Engineer: The target is a DUF3343 domain-containing protein from Aminiphilus, possibly just one domain of it, and the binder is a nanobody, numbered sequentially along its chain.

Target: MPLTSVPWVYALFVTASDGMRLAAELKRRGTACTLCPTPRHLAKSCGLALRFAPEDEAAVRAAASSVAVEARYVREASEERGLAP

Starting design: QVQLQESGGGLVQAGGSLRLTCALSERIFKIFFAGWFRQPPGKEREFVASLSVSGGDVHYTDSVKGRFTISRDNAENTLYLQMNSLKTEDTAVYYCAAISFKPDSGNEFSFYWGQGTQVTVSS

In silico complex, binder last:
Amino acid sequence: MPLTSVPWVYALFVTASDGMRLAAELKRRGTACTLCPTPRHLAKSCGLALRFAPEDEAAVRAAASSVAVEARYVREASEERGLAP
Amino acid sequence: QVQLQESGGGLVQAGGSLRLTCALSERIFKIFFAGWFRQPPGKEREFVASLSVSGGDVHYTDSVKGRFTISRDNAENTLYLQMNSLKTEDTAVYYCAAISFKPDSGNEFSFYWGQGTQVTVSS
């Protein structure tokens, strides 16, 4: 069933530049992630977020540390409904 | 494929000005955000300025406020960075960047970088 949700982790940023820097480093490392609009229920000041699978969180955090990007990480609950705006 | 093309870099004396230009490909679907980053020698790429498509959100890093101005010409599909009162610490490769919606997804962005243009500020 391609419509079932996949649990996600979101990295959230104070600035869009931090999100873009981390995304660039993750691409260089070959770590899977998706640059996306910040989900509305998680929104703060920045509308840019990174979405990735929970099993990749350690790699994402390592990349963020290596480029000195501060991020807040939010794990979605394991629900069958996808992430809604 | 090159979707963003920077120009206008070069060597300039401190206190001088340069205008960077970024040509944005018509193939980029629905730009959400565009901006400039720079990579100083031996440092990580850092944010300089950004402009939302609506024009309502303009942001600058603190070190360039009052000296740099980002602007956009929708008719020419061009992004500009006017850099005044240049300092030696502004020496860097400057990159144009754009974030667009993916054509078949409202929940994902495509991210584009230019190839960069060197700006060197001498005293």

Where does the nanobody sit?

Analyst: Against a helix bearing the target's A16, S17, M20 and A24, and the neighbouring strand residues T34, L35, C36, P37, L48 and R51. Every structure and every gain, loss or tie here is computed rather than measured.

Engineer: Does F33K in CDR1, with I99V and N107D in CDR3, give the target a stronger partner than the starting design?

Analyst: No, a far weaker one is predicted, with no reliable pose. The binder's F33 and I99 both rest on the target's M20, while N107 only grazes P37 and its neighbours. Lysine may bring charge into a greasy patch, but the mutations aren't separated. The starting design stays.

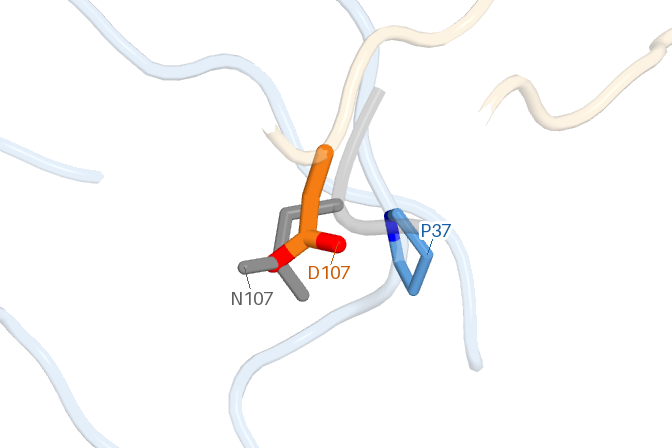
N107D near the target's P37, overlaid on the earlier pose, with the old side chain gray, the new one orange and target residues blue. Dashes in these pictures mark polar contacts in a single prediction; the text follows the consensus of the predictions, so the two can differ.

Engineer: Is the CDR3 variant with I99V, G106P and F111L a tighter or a looser binder?

Analyst: Tighter, by prediction. V99 keeps isoleucine's contacts with the target's M20, L35 and L48, and P106 brushes P37 as glycine does. L111 reaches M20 as well as L35, which phenylalanine doesn't. Leucine may fit better and proline may stiffen the loop, though neither is isolated. All three carry forward.

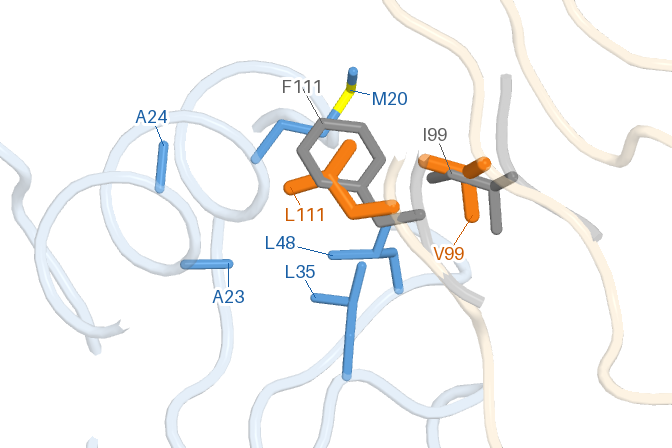
I99V and F111L among the target's M20, A23, A24, L35 and L48.

Engineer: Would you expect F33V, in CDR1, to help the binder engage the target?

Analyst: Yes, it should help. Valine keeps the contacts with the target's A16 and M20. Elsewhere, the binder's S50 gains a hydrogen bond to S17, and L111 meets A23 and A24. The smaller hydrophobic side chain plausibly lets the helix settle closer. V33 joins the best design so far.

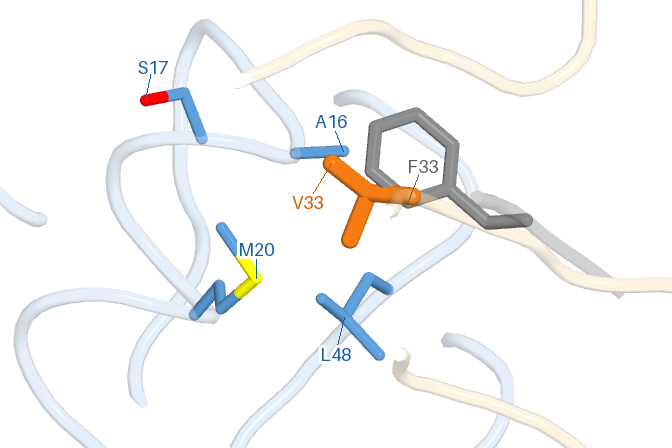
F33V beside the target's A16, S17, M20 and L48.

Engineer: Is the interaction likely to be reinforced by F32Y and V33K in CDR1, with V99S in CDR3?

Analyst: No, likely badly undermined, and no dependable pose emerges. The binder's F32 normally lies against the target's A16, G47 and L48, while both valines cover M20. Making that cover charged and polar is a plausible cause, though no single mutation can be blamed.

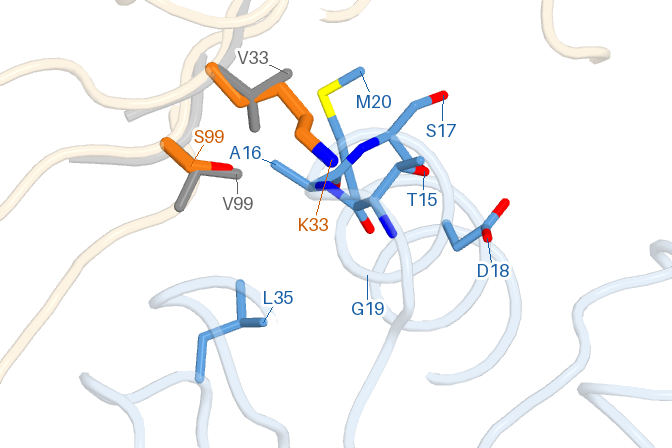
V33K and V99S overlaid on the earlier pose, near the target's A16, S17, M20 and L35.

Engineer: Does V33H alone make a stronger partner than the best design so far?

Analyst: No, a weaker one is predicted. Histidine touches the target's A16 but loses M20. The framework contacts also rearrange: the binder's F37 trades A24 for S17 and R21, F47 picks up S17, and E44 loses its salt bridge to R28. A polar ring seems to seat the helix less well, so valine stays.

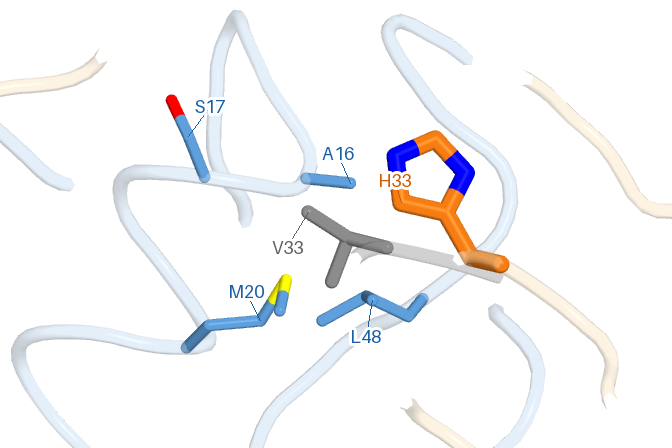
V33H with the target's A16, S17, M20 and L48.

Engineer: Is the G55S variant, changed in CDR2, tighter or looser?

Analyst: Neither; predicted affinity is about level. Neither glycine nor serine makes lasting contact with the target here, so the added hydroxyl has no evident partner. It isn't adopted.

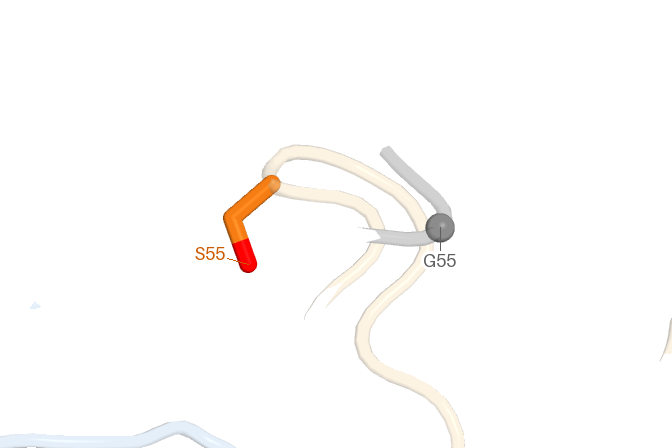
G55S, with the old binder overlaid on the new pose and no target residue near enough to draw.

Engineer: Would you expect S50A in CDR2, with E108D and F109D in CDR3, to help engagement?

Analyst: No, it should hinder it severely. A50 cannot hydrogen bond to the target's S17, and the shorter D108 loses the salt bridge to R51. D109 gives up both the backbone hydrogen bond with L35 and the packing on L35, C36, P37 and L48. The pose shifts, pairing D109 with the target's K27 and the binder's F101 with C36, which apparently doesn't compensate.

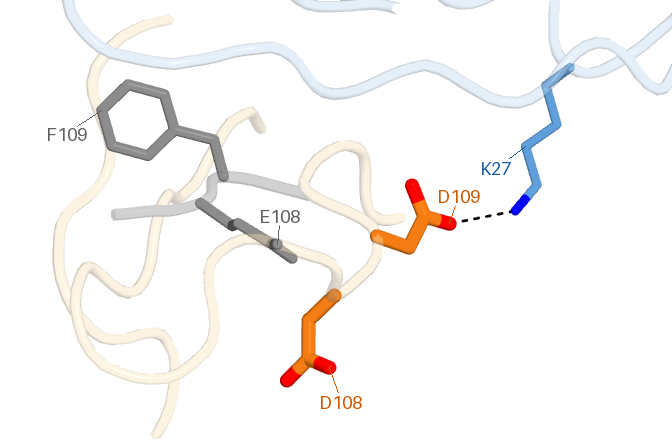
F109D and E108D with the target's K27, the old binder overlaid on the new pose.

Engineer: Are F32L in CDR1, S52E in CDR2 and K102S in CDR3 likely to reinforce the interaction?

Analyst: Yes, it is likely reinforced. Where S52 has no steady contact, E52 packs against the target's T15 and A16 and hydrogen bonds to T15 and the backbone of A16 and S17. A carboxylate suits the start of a helix, where backbone NH groups are exposed. L32 retains only L48, position 102 stays off the interface, and V33 gains S17. Glutamate looks the likeliest contributor, but the three arrive together and all are kept.

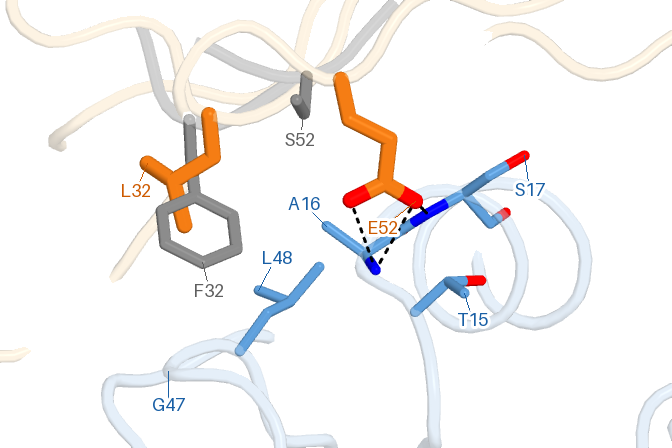
S52E and F32L beside the target's T15, A16, S17, G47 and L48.

Engineer: Do L32Y and A34V in CDR1, with F109L in CDR3, make a stronger partner?

Analyst: No, an equivalent one is predicted. Y32 adds the target's G47 to its L48 contact, and V34 skims M20 as alanine does. L109 loses L48 but keeps the backbone bond and the packing along L35, C36 and P37. Small effects could be cancelling, and the best design so far stands.

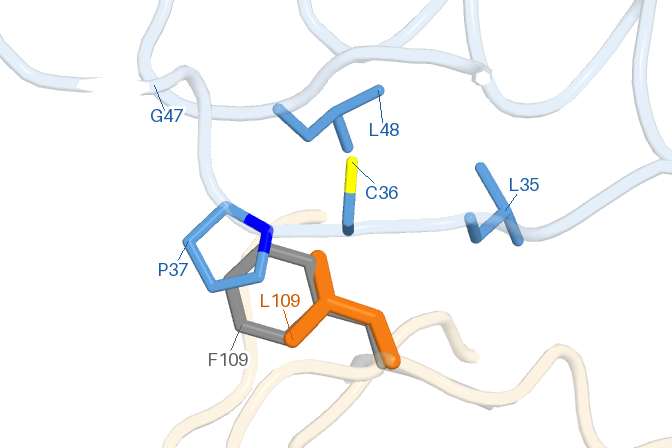
F109L against the target's L35, C36, P37, G47 and L48.

Engineer: Is the E52M variant, in CDR2, tighter or looser?

Analyst: Looser, by prediction. Methionine still touches the target's A16, but the hydrogen bonds to T15, A16 and S17 disappear, and the binder's V99 loses L48. Since this mutation comes alone, it suggests that glutamate's polar tip matters more than its reach. E52 stays.

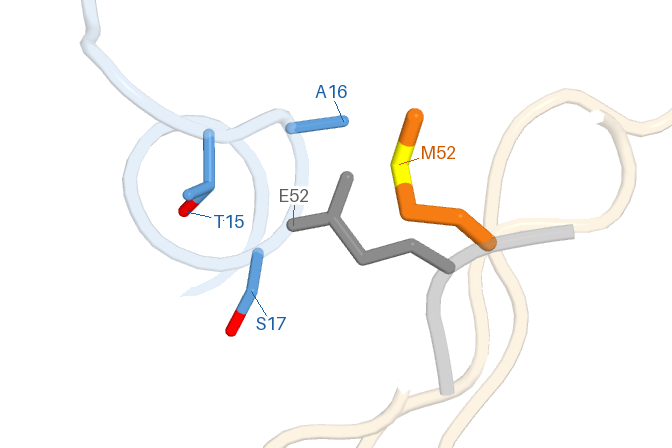
E52M next to the target's T15, A16 and S17.

Engineer: Would you expect G35L in CDR1, H59L in CDR2 and L111A in CDR3 to help engagement?

Analyst: No, they should hinder it greatly; the complex can't be placed with confidence. Alanine lacks L111's reach to the target's M20, A23 and A24, and leucine replaces H59's polar ring against S17. The binder's G35 sits just off M20, where added bulk might crowd the helix. Any of these could contribute.

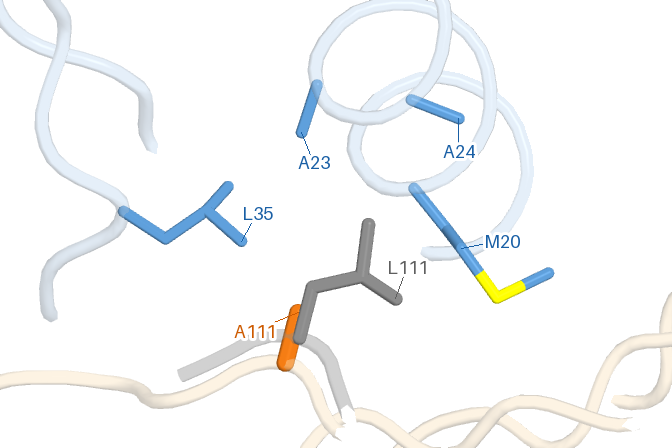
L111A overlaid on the earlier pose, with the target's M20, A23, A24 and L35.

Engineer: Is F109Y, in CDR3, likely to reinforce the interaction?

Analyst: No, it is likely left as is. Tyrosine preserves the backbone bond with the target's L35 and the packing on L35, C36, P37 and L48. The ring seems to do the same job, with the hydroxyl adding nothing evident. F109 remains.

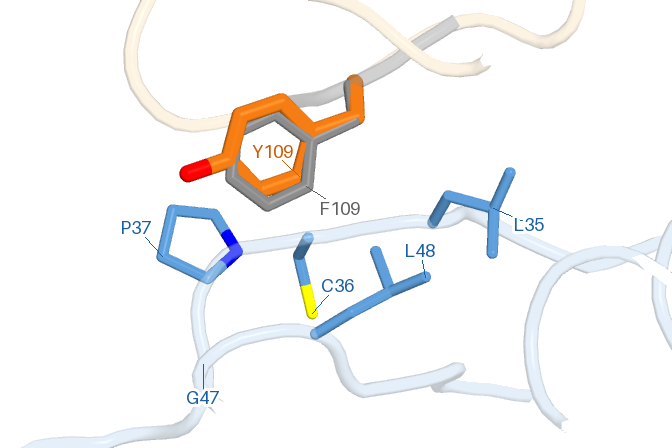
F109Y against the target's L35, C36, P37, G47 and L48.

Engineer: Does A34L, in CDR1, give the target a stronger partner?

Analyst: No, a comparable one is predicted. Leucine makes only the glancing contact with the target's M20 that alanine does, so its bulk probably points away from the interface. Alanine stays.

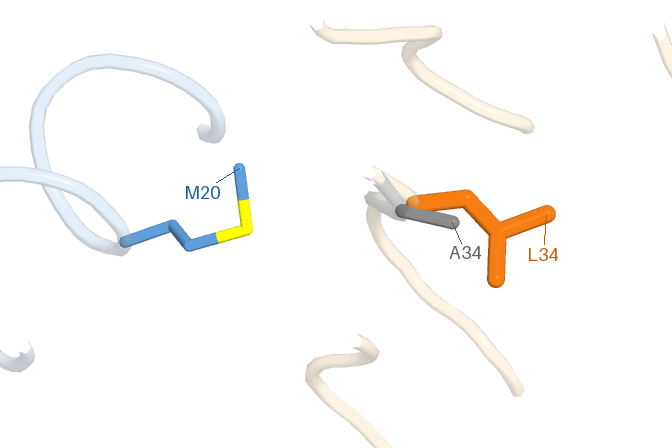
A34L near the target's M20.

Engineer: With L32P in CDR1, S50R in CDR2 and A97Q in CDR3, is the variant tighter or looser?

Analyst: Much looser, by prediction, with no trustworthy pose. Beforehand, the binder's L32 touches the target's L48, S50 hydrogen bonds to S17, and A97 grazes M20. Arginine and glutamine may be too large for those spaces, and proline could distort CDR1, but their shares are unknown.

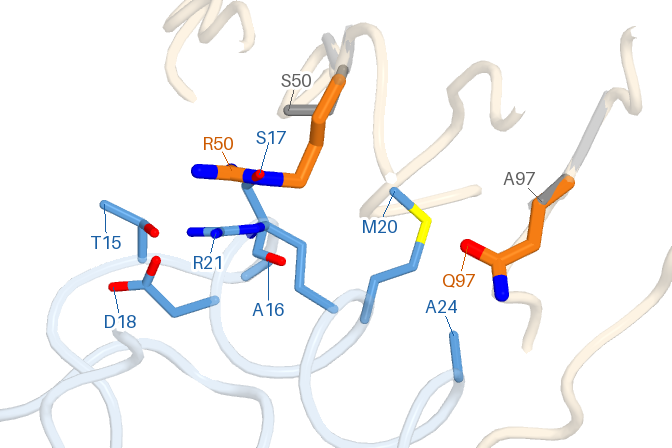
S50R and A97Q overlaid on the earlier pose, near the target's S17, M20, R21 and A24.

Engineer: Would you expect L32V in CDR1, with P106V and E108L in CDR3, to help engagement?

Analyst: No, predicted engagement seems unaffected. V32 only brushes the target's A16 and L48, the binder's V99 loses L48, and position 106 has no steady contact either way. L108 still rests on T34 but cannot form the salt bridge to R51. The lost contacts don't explain the tie, though that bridge appears dispensable here. None of these is kept.

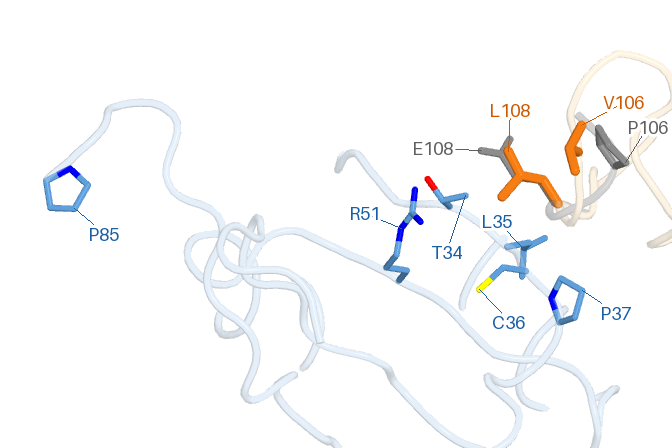
E108L and P106V near the target's T34, L35, C36, P37 and R51.

Engineer: Is the interaction likely to be reinforced by G35R in CDR1, with N107Q and F109I in CDR3?

Analyst: No, likely heavily undermined, with no convincing pose. Arginine puts bulk and charge beside the target's M20, isoleucine replaces the ring lying along L35 to P37, and N107 is peripheral to begin with. Both variants that enlarge the binder's G35 fare badly, which suggests crowding, but each has other mutations.

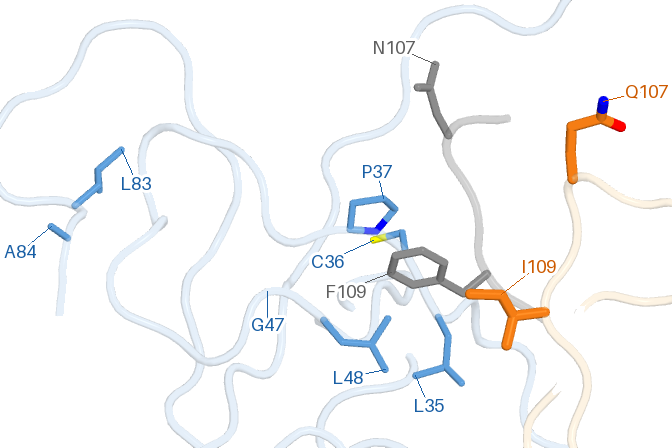
F109I and N107Q near the target's L35, C36, P37 and L48.

Engineer: Do V33E in CDR1, E52T in CDR2 and L111Y in CDR3 make a stronger partner?

Analyst: No, a far weaker one is predicted, and its placement is uncertain. E33 brings charge to the target's A16 and M20, T52 is probably too short for glutamate's bonds at the helix start, and Y111 may crowd M20, A23 and A24. Their effects can't be untangled.

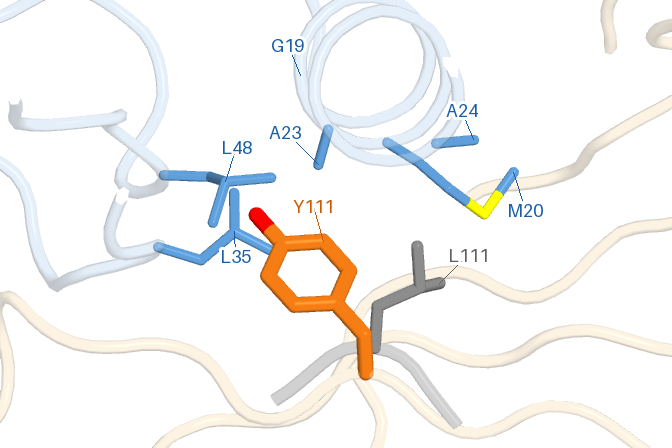
L111Y overlaid on the earlier pose, among the target's M20, A23, A24 and L35.

Engineer: Is the variant with A34V in CDR1, S54A in CDR2 and N107G in CDR3 tighter or looser?

Analyst: Neither; predicted affinity roughly matches the best design so far. V34 still skims the target's M20, and position 54 stays clear. G107 gives up a faint contact with R51 while still brushing C36 and P37. All three seem marginal, and none carries forward.

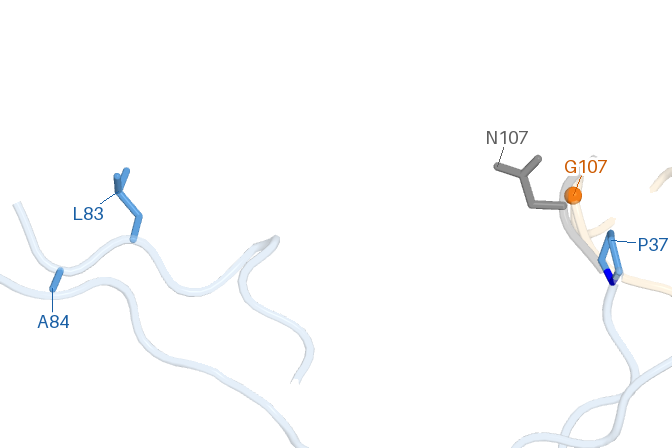
N107G near the target's P37, L83 and A84.

Engineer: Which design comes out best overall?

Analyst: The one combining F32L, F33V, S52E, I99V, K102S, G106P and F111L. It is predicted to bind far better than the start, with a confidently modelled interface.

Final design: QVQLQESGGGLVQAGGSLRLTCALSERIFKILVAGWFRQPPGKEREFVASLEVSGGDVHYTDSVKGRFTISRDNAENTLYLQMNSLKTEDTAVYYCAAVSFSPDSPNEFSLYWGQGTQVTVSS

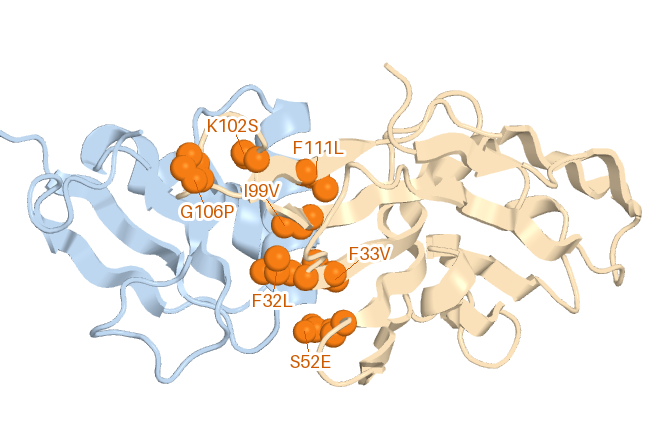
The final complex, with the target pale blue, the binder pale orange and the side chains that differ from the start as orange spheres.

Engineer: So what does this target want from a binder?

Analyst: The predictions favor compact hydrophobic side chains around the target's M20: the binder's V33, V99 and L111, supported by framework F37 and W113 along the helix. Position 33 has the clearest evidence, with valine beating both phenylalanine and histidine.

At the start of that helix they favor hydrogen bonding, from the binder's E52 to the target's T15, A16 and S17, and from the small S50 to S17. Along the strand, they favor a backbone bond from binder position 109 to the target's L35, with phenylalanine or tyrosine packing alongside; leucine also passes in one combination. Salt bridges from E44 to the target's R28 and from E108 to R51 flank the site, though the latter seems optional.

Binder positions 34, 54 and 55 tolerate the substitutions tried without predicted gain. The predictions disfavor replacing E52 with methionine. Less certainly, since the evidence comes from combined mutations, they advise against charge at 33 or 109, bulk at 35, 50 or 97, and alanine or tyrosine in place of L111.